Nanobody variants against a Nitrobacteraceae glutathione peroxidase

The target is a protein from Nitrobacteraceae annotated as a glutathione peroxidase, and the sequence may represent just one domain of it.

Target sequence: MTETIENPPLPDRLSVDPRSPYYNEAVLQRDVGIRFKGAEKSNVEEYCVSEGWVRVPAGAAKDRHGNPLLIKLSGEVEPYYRD

Starting nanobody (VHH): QVQLVESGGGLVQPGGSLRLSCAASGSSRRFDIMGWYRQAPGEQRESVASMDSHGNEDYADSVKGRFTISRDNAKNTVALQMNSLKPEDTAVYYCHAELKFGGFAAQYWGQGTQVTVSS

Predicted structure:
């Protein structure tokens, strides 16, 4: 018989970038939602709860190396499991 | 790892046509969104056309009826058929793709291909 496993605590910091030390594929597959300043936030590339920010693309702009330009938005971050 | 490679840009007279193509590699997942953006000198990059994984298309008002986006289910490719081209369509065109993970999204961009519409 398979038992239900409780949801583990979400990481303080989580990134979709596989090169990041904060990448965690198993957690990312859990349909993690993000509330930012009390509202649902989408298109997040990274969050940090303890430092209070999310990192999102700044539109389609690229830096001098051709990478998307990312900006940090400061505020209260609340990740949660949506599944 | 994920790479997007555009082709099909060039110089064309007003009223002409071009077909842009973008081949994606390095992802085992089907992209949730593929599309095209463009940027003219001194302007911000703007969305031109996109298609989600359900086939829903979205176009900038300035290109509706002239441009058609399509995706190839077998090859992770996206194409843009550009008809009735105008000088204001002159820009670098970028392929765009997105993978979604709940509230997260990973964005991918090509290097761009120049489209010039001039007589």
């Amino acid at each position: 018989m398979t038992e239900t496993i409780e949801n583990p605590p979400l990481p303080d910091r989580l990134s979709v970038d596989p090169r990041s030390p904060y990448y965690n594929e198993a957690v990312l597959q859990r349909d993690v939602g993000i509330r930012f300043k009390g509202a649902e936030k989408s298109n997040v590339e990274e969050y940090c709860v303890s430092e209070g920010w999310v990192r999102v693309p700044a539109g389609a702009a690229k830096d001098r190396h051709g990478n998307p330009l990312l900006i940090k938005l400061s505020g209260e971050v609340e990740p949660y499991y949506r599944d | 790892q994920v790479q997007l490679v555009e082709s099909g840009g060039g110089l064309v007279q007003p009223g002409g046509s071009l077909r842009l193509s973008c081949a994606a590699s390095g992802s085992s997942r089907r992209f949730d969104i593929m599309g095209w953006y463009r940027q003219a000198p001194g302007e911000q990059r703007e969305s031109v056309a996109s298609m989600d994984s359900h086939g829903n298309e979205d176009y900038a008002d300035s290109v509706k009826g002239r441009f058609t986006i399509s995706r190839d289910n077998a090859k992770n490719t996206v194409a843009l058929q550009m008809n009735s081209l105008k000088p204001e369509d002159t820009a670098v065109y970028y392929c765009h793709a997105e993978l979604k993970f709940g509230g997260f999204a990973a964005q991918y961009w090509g290097q761009g291909t120049q489209v010039t519409v001039s007589s």

Numbering runs sequentially along each chain, so residues from 100 upward always belong to the binder. The site on the target combines strand residues, including Val32 to Ile34 and Val44 to Tyr47, with nearby loops and the helical Leu28. The nanobody meets it mainly through CDR3, where Gly103 and Ala105 hydrogen-bond to the target's backbone and Phe104 rests on a largely hydrophobic patch. All structures and binding outcomes here are computed predictions, and none has been measured.

1. The A105P variant is predicted to bind the target far worse than the starting design. The binder's Ala105 packs against target Asn43 and forms a backbone hydrogen bond with Val44, whereas the proline variant has no reliable pose. Proline lacks an amide hydrogen and restricts the backbone, either of which could disrupt this pairing.

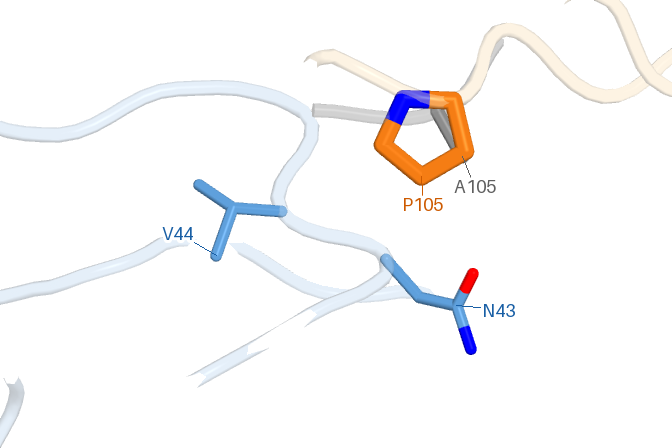
A105P laid onto the earlier design's pose near Asn43 and Val44, with the old side chain gray, the new one orange and target residues blue. Here and below, any dashes link polar atoms that lie close in one sampled model; the text follows the consensus of the predictions, so the two can differ.

2. In the F101K/F104W variant, predicted recognition of the target is much poorer. Phe101 only grazes target Val16, Leu28 and Val32, while Phe104 packs against those residues and Leu14, Ile34, Val44, Glu45 and Tyr47. The variant cannot be placed with confidence. A charge beside this greasy patch or a larger ring within it could be responsible.

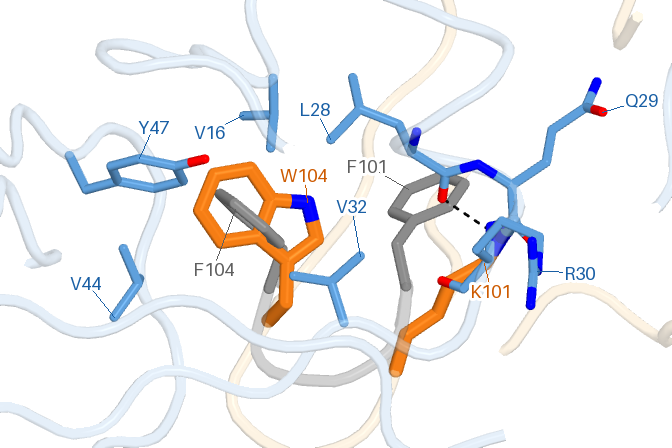
F101K/F104W with target residues including Val16, Leu28, Val32 and Tyr47.

3. F101Y/G103E, placed in the starting design, shifts predicted binding unfavorably. Gly103 bonds to the backbone of target Val32, Asn43 and Val44, and Phe101 makes only light contact. No dependable pose emerges after the change. Glutamate may be repelled by nearby target Glu40, but its effect cannot be separated from the tyrosine's.

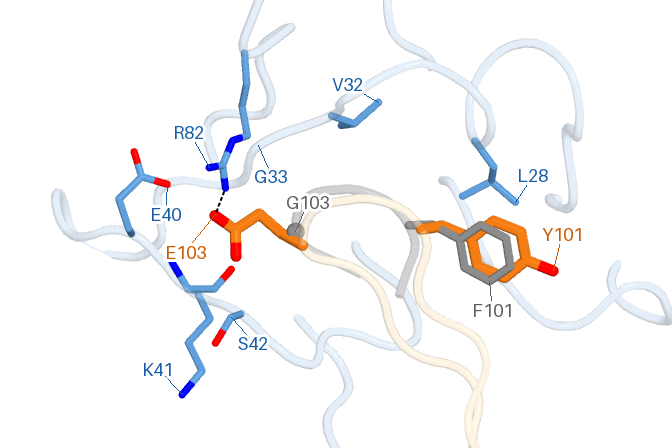
F101Y/G103E with target residues including Leu28, Val32, Glu40 and Lys41.

4. Next is G103V/F104L/A106N, and predicted affinity falls sharply. The mutations touch the backbone pairing at Gly103, the hydrophobic packing of Phe104 and the contact of Ala106 with target Val16. The binding mode becomes uncertain, so no single mutation can be blamed.

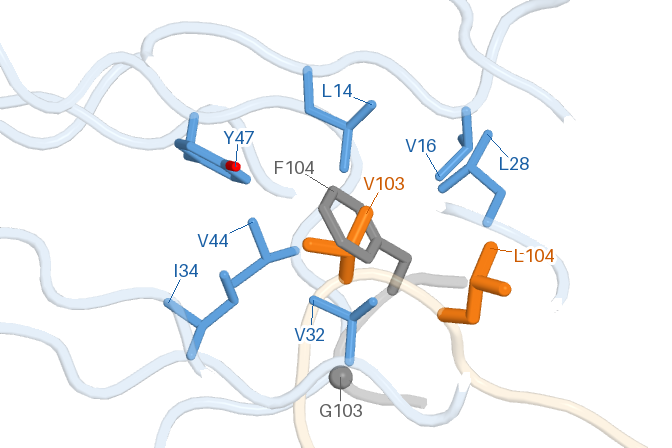
G103V and F104L with target residues including Leu14, Val16, Ile34 and Val44.

5. The G102L/F104L variant is expected to bind worse. In the starting design, the backbone of Gly102 hydrogen-bonds to target Arg82, and Phe104 covers the hydrophobic patch. The variant has no trustworthy pose. Leucine may restrict a bend that glycine allows at 102, or cover the patch less well at 104.

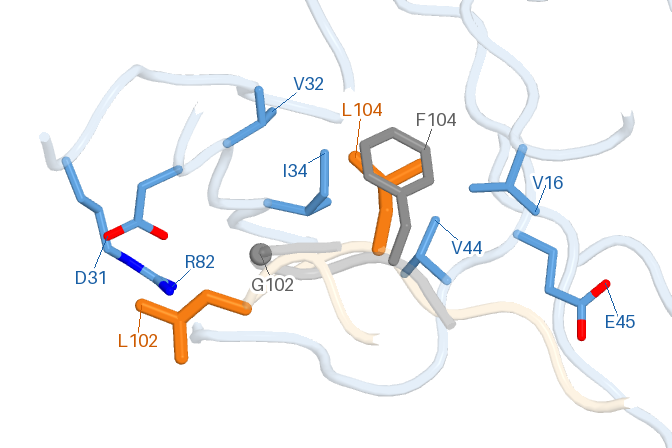
G102L/F104L with target residues including Asp31, Val32, Ile34 and Arg82.

6. With F101Y/Q107H, modelled recognition of the target is better. Tyr101 packs against target Leu28, which phenylalanine only brushes. His107 hydrogen-bonds to target Asn43, where glutamine has just a faint contact with Glu45. Either may help by securing a flank of the bound segment. This variant becomes the best design so far.

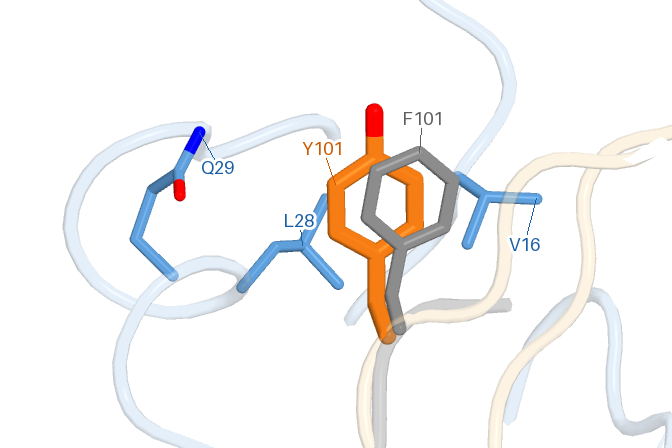
F101Y with target Val16, Leu28 and Gln29.

7. Y101F/G102I/G103R, added to the best design so far, moves predicted binding strongly downward. Before the change, Tyr101 packs on target Leu28, Gly102 lies loosely by Asp31, Val32 and Arg82, and Gly103 pairs with the target's backbone. Afterward no convincing pose is found. Two bulky side chains in place of consecutive glycines plausibly strain the loop.

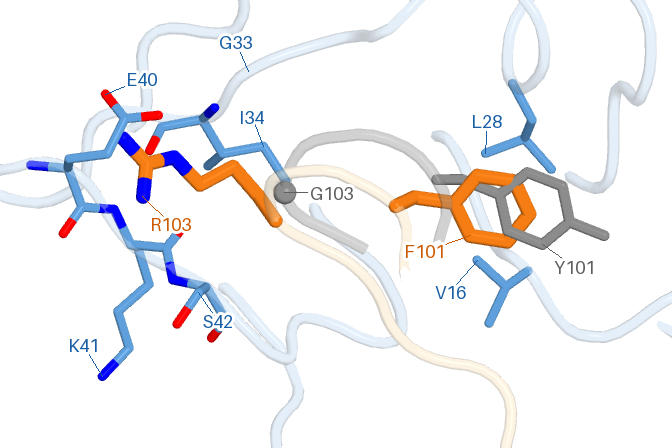
Y101F and G103R laid onto the earlier design's pose near target Leu28, Ile34, Glu40 and Lys41.

8. For Y101F/G102I, computed affinity drops steeply. The pose is again unresolved, so the arginine of variant 7 is not needed for a large loss. Phe101 is compatible with the starting pose, which makes the branched Ile102 the likelier cause, although it is not tested alone.

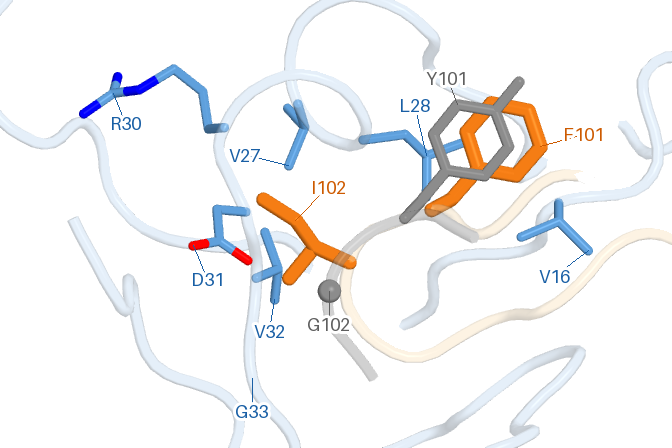
Y101F/G102I laid onto the earlier design's pose near target Leu28, Asp31 and Val32.

9. The K100I variant is predicted to bind better. Neither lysine nor isoleucine at this CDR3 position keeps a steady contact with the target, so the contacts do not explain the gain. An effect on the loop's own shape is possible. K100I is carried forward in the best design so far.

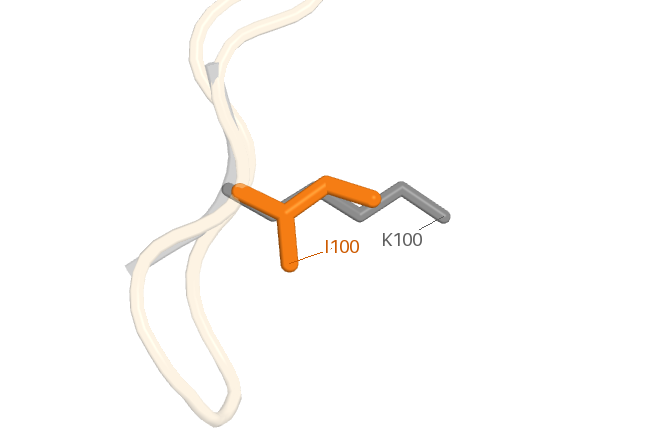
K100I, with no target residue close enough to be drawn.

10. In the R30I/G103N/A105Y variant, predicted recognition is poorer. Binder position 30, in CDR1, has no lasting target contact before or after. Asn103 keeps glycine's backbone bonds, packs against target Gly33, Ile34, Glu40, Lys41 and Ser42, and hydrogen-bonds to Glu40, Ser42 and the Ile34 backbone. Tyr105 keeps alanine's contacts and also reaches Ser42. These richer contacts do not account for the decline.

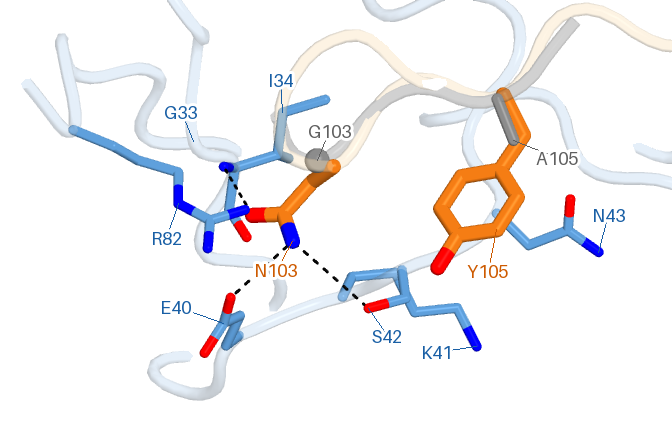
G103N and A105Y with target residues including Ile34, Glu40, Ser42 and Asn43.

11. F104M/A106K shifts modelled binding unfavorably. Met104 retains target Leu14, Val16, Ile34, Val44 and Tyr47 and gains Glu46, but gives up Leu28, Val32 and Glu45. Lys106 packs on Val16 as alanine does. Elsewhere, Tyr101 gains target Val16 and Ala105 loses Asn43. Thinner coverage of the patch or the new charge beside it may be the cost.

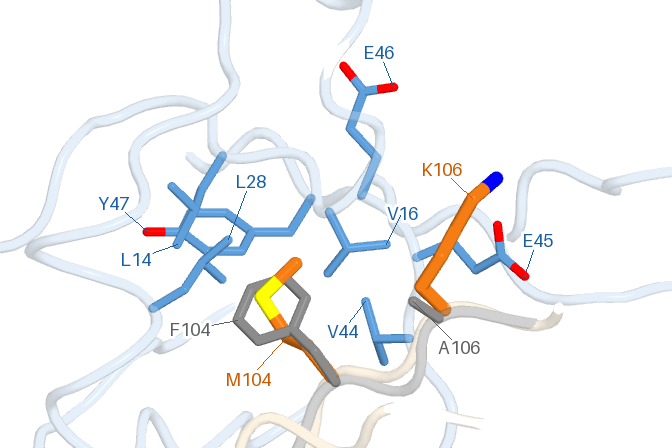
F104M/A106K with target residues including Leu14, Val16, Leu28 and Tyr47.

12. Next is A105Y alone, and predicted affinity is much weaker. Tyrosine preserves the backbone bond to target Val44 and the packing on Asn43, and adds Ser42. Nothing in these contacts explains so large a loss, which here occurs with Gly103 and Phe104 as neighbors.

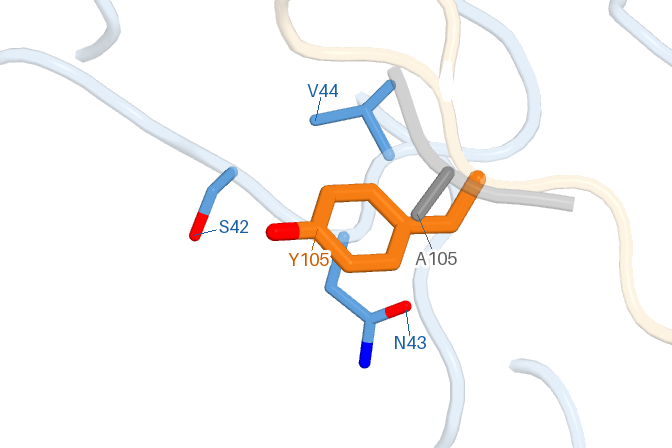
A105Y with target Ser42, Asn43 and Val44.

13. The A105Y/A106K variant is expected to bind far worse. The two alanines contact target Asn43, Val44 and Val16, but their replacements yield no settled pose. Tyrosine alone already gives a large loss in this background, and lysine does not rescue it.

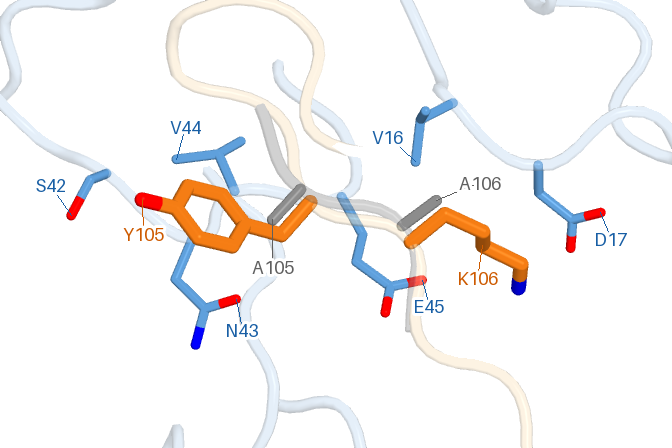
A105Y/A106K with target residues including Val16, Ser42, Asn43 and Val44.

14. With G102S/G103V, computed recognition is poorer. Ser102 turns glycine's light contacts into hydrogen bonds with target Asp31, Arg82 and the Val32 backbone. Val103 packs on Gly33, Ile34 and Ser42 and stays paired with Asn43 and Val44, but loses the backbone bond to Val32. Phe104 also loses target Glu45. The new bonds may not make up for disturbed backbone pairing.

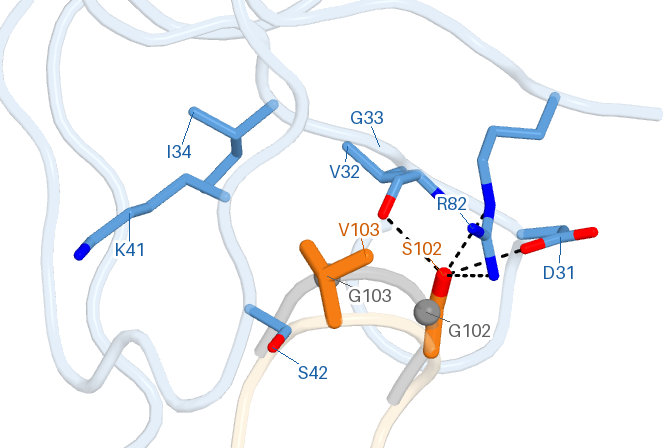
G102S/G103V with target residues including Asp31, Val32, Ile34 and Arg82.

15. G103N/F104M/A105Y, placed in the best design so far, shifts predicted binding favorably. Asn103 adds the hydrogen bonds to target Glu40, Ser42 and Ile34 seen in variant 10, and Tyr105 again adds Ser42. Met104 trades Glu45 for Glu46 but this time keeps Leu28 and Val32. Tyr101 gains a backbone bond with target Val32. Each mutation has appeared in a less favorable variant, so the benefit seems to depend on context, perhaps because flexible methionine accommodates its larger neighbors. All three are carried forward.

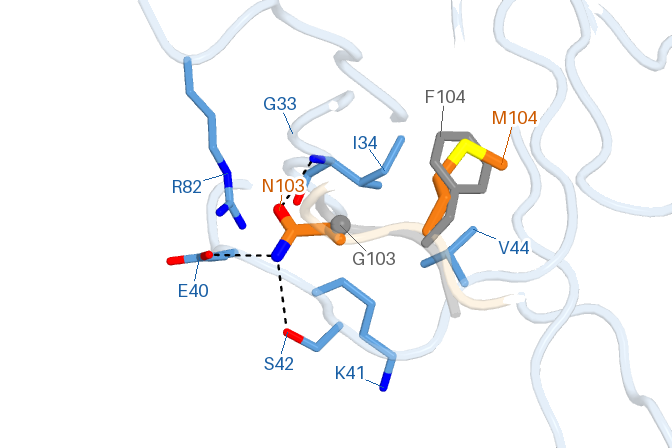
G103N and F104M with target residues including Ile34, Glu40, Ser42 and Val44.

16. For Y105R, predicted affinity worsens. Arginine keeps tyrosine's contacts with target Asn43 and Val44 but not with Ser42. Asn103 also loses its hydrogen bond to Ser42, while the Gly102 backbone gains one to Asp31. In this background, the ring may help hold Ser42 and Asn103 together.

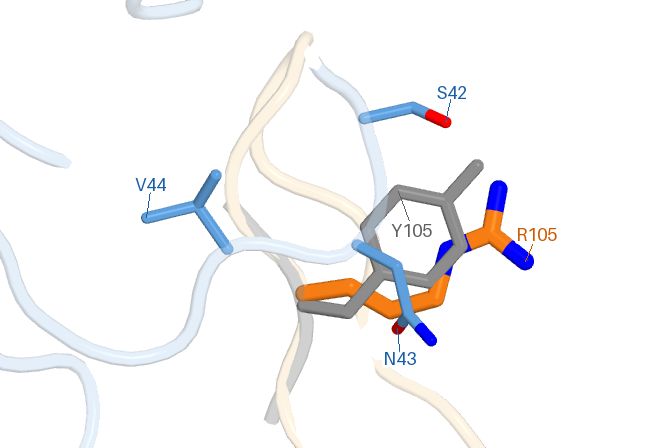
Y105R with target Ser42, Asn43 and Val44.

17. The Y101W variant is modelled as binding worse. Tyr101 packs on target Leu28 and Gln29 and bonds to the Val32 backbone. Tryptophan keeps Leu28 and gains Val16 but loses the other contacts, and Met104 no longer packs on target Val44. The binder's framework Arg45 also moves away from target Lys62, easing a like-charge approach. The larger ring probably nudges the loop out of position.

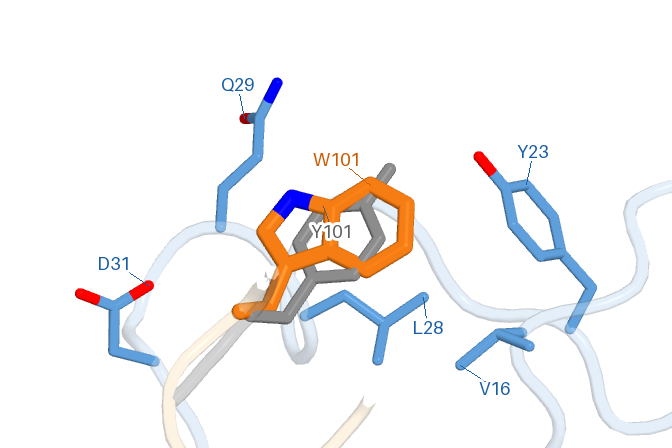
Y101W with target residues including Val16, Leu28 and Gln29.

18. In the S28Q variant, predicted recognition stays about the same. At this CDR1 position of the binder, serine and glutamine alike only skim target Glu25 and Gln29. The longer side chain finds no firm partner, and the mutation is not kept.

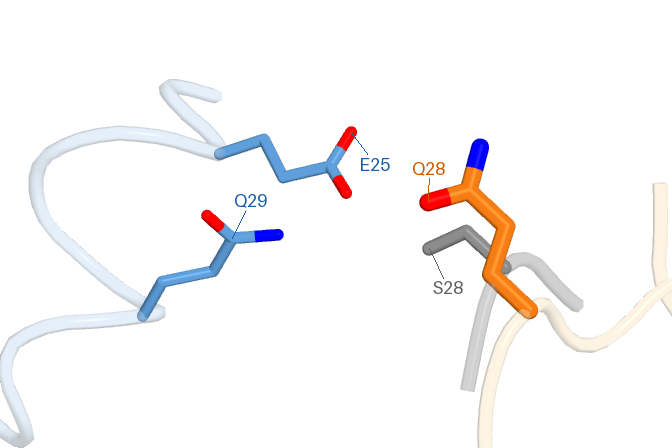
S28Q with target Glu25 and Gln29.

19. N103E/A106R moves computed binding unfavorably. Glu103 keeps asparagine's packing and its bonds to the target's backbone, but loses the hydrogen bonds to Glu40 and Ser42 and puts a negative charge beside Glu40. Arg106 keeps target Val16 and adds Pro18, and the Gly102 backbone gains a bond to Asp31. Repulsion at 103 is a plausible cause, consistent with variant 3, though neither variant isolates it.

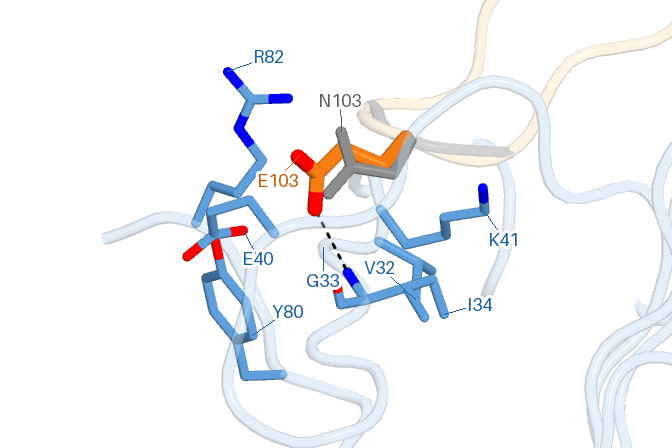
N103E with target residues including Ile34, Glu40, Lys41 and Arg82.

The best design overall is variant 15, which differs from the start by K100I/F101Y/G103N/F104M/A105Y/Q107H. It is predicted to bind far better than the starting nanobody, with moderate confidence in the modelled interface.

Final sequence: QVQLVESGGGLVQPGGSLRLSCAASGSSRRFDIMGWYRQAPGEQRESVASMDSHGNEDYADSVKGRFTISRDNAKNTVALQMNSLKPEDTAVYYCHAELIYGNMYAHYWGQGTQVTVSS

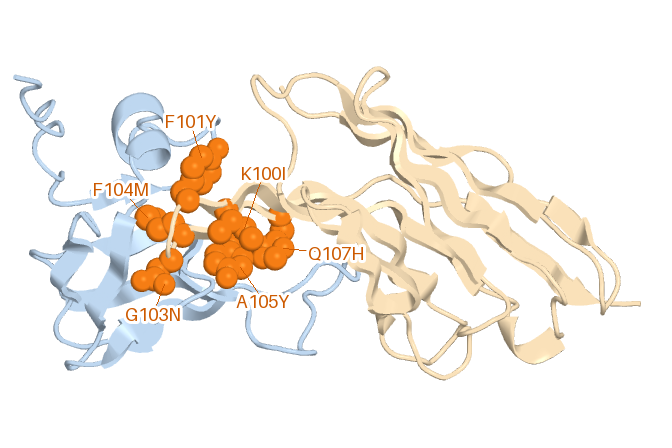
The whole final complex, with the target pale blue, the binder pale orange and side chains that differ from the start as orange spheres.

The predictions favor a CDR3 that pairs its backbone with target Val32, Asn43 and Val44 through binder positions 101, 103 and 105. The preferred side chains come as a set: a neutral amide at 103 that hydrogen-bonds to Glu40 and Ser42, methionine at 104 on the hydrophobic patch around Leu14, Val16, Ile34 and Tyr47, and tyrosine at 105 against Ser42 and Asn43. Around them, the favored design has tyrosine at 101 on target Leu28 and Gln29, glycine at 102, alanine at 106 on Val16, and histidine at 107 bonded to Asn43. Isoleucine is preferred to lysine at 100 despite making no steady contact, and framework Trp109 rests on target Pro68 as it does at the start.

The predictions disfavor proline at 105, arginine in place of Tyr105, tryptophan at 101, and Tyr105 introduced without its partners. Variants that replace Gly102 or Ala106, put glutamate, valine or arginine at 103, or put leucine or tryptophan at 104 also fare worse, though always alongside other mutations. Extra contacts alone are a poor guide on this target, and neighboring CDR3 mutations are best judged together.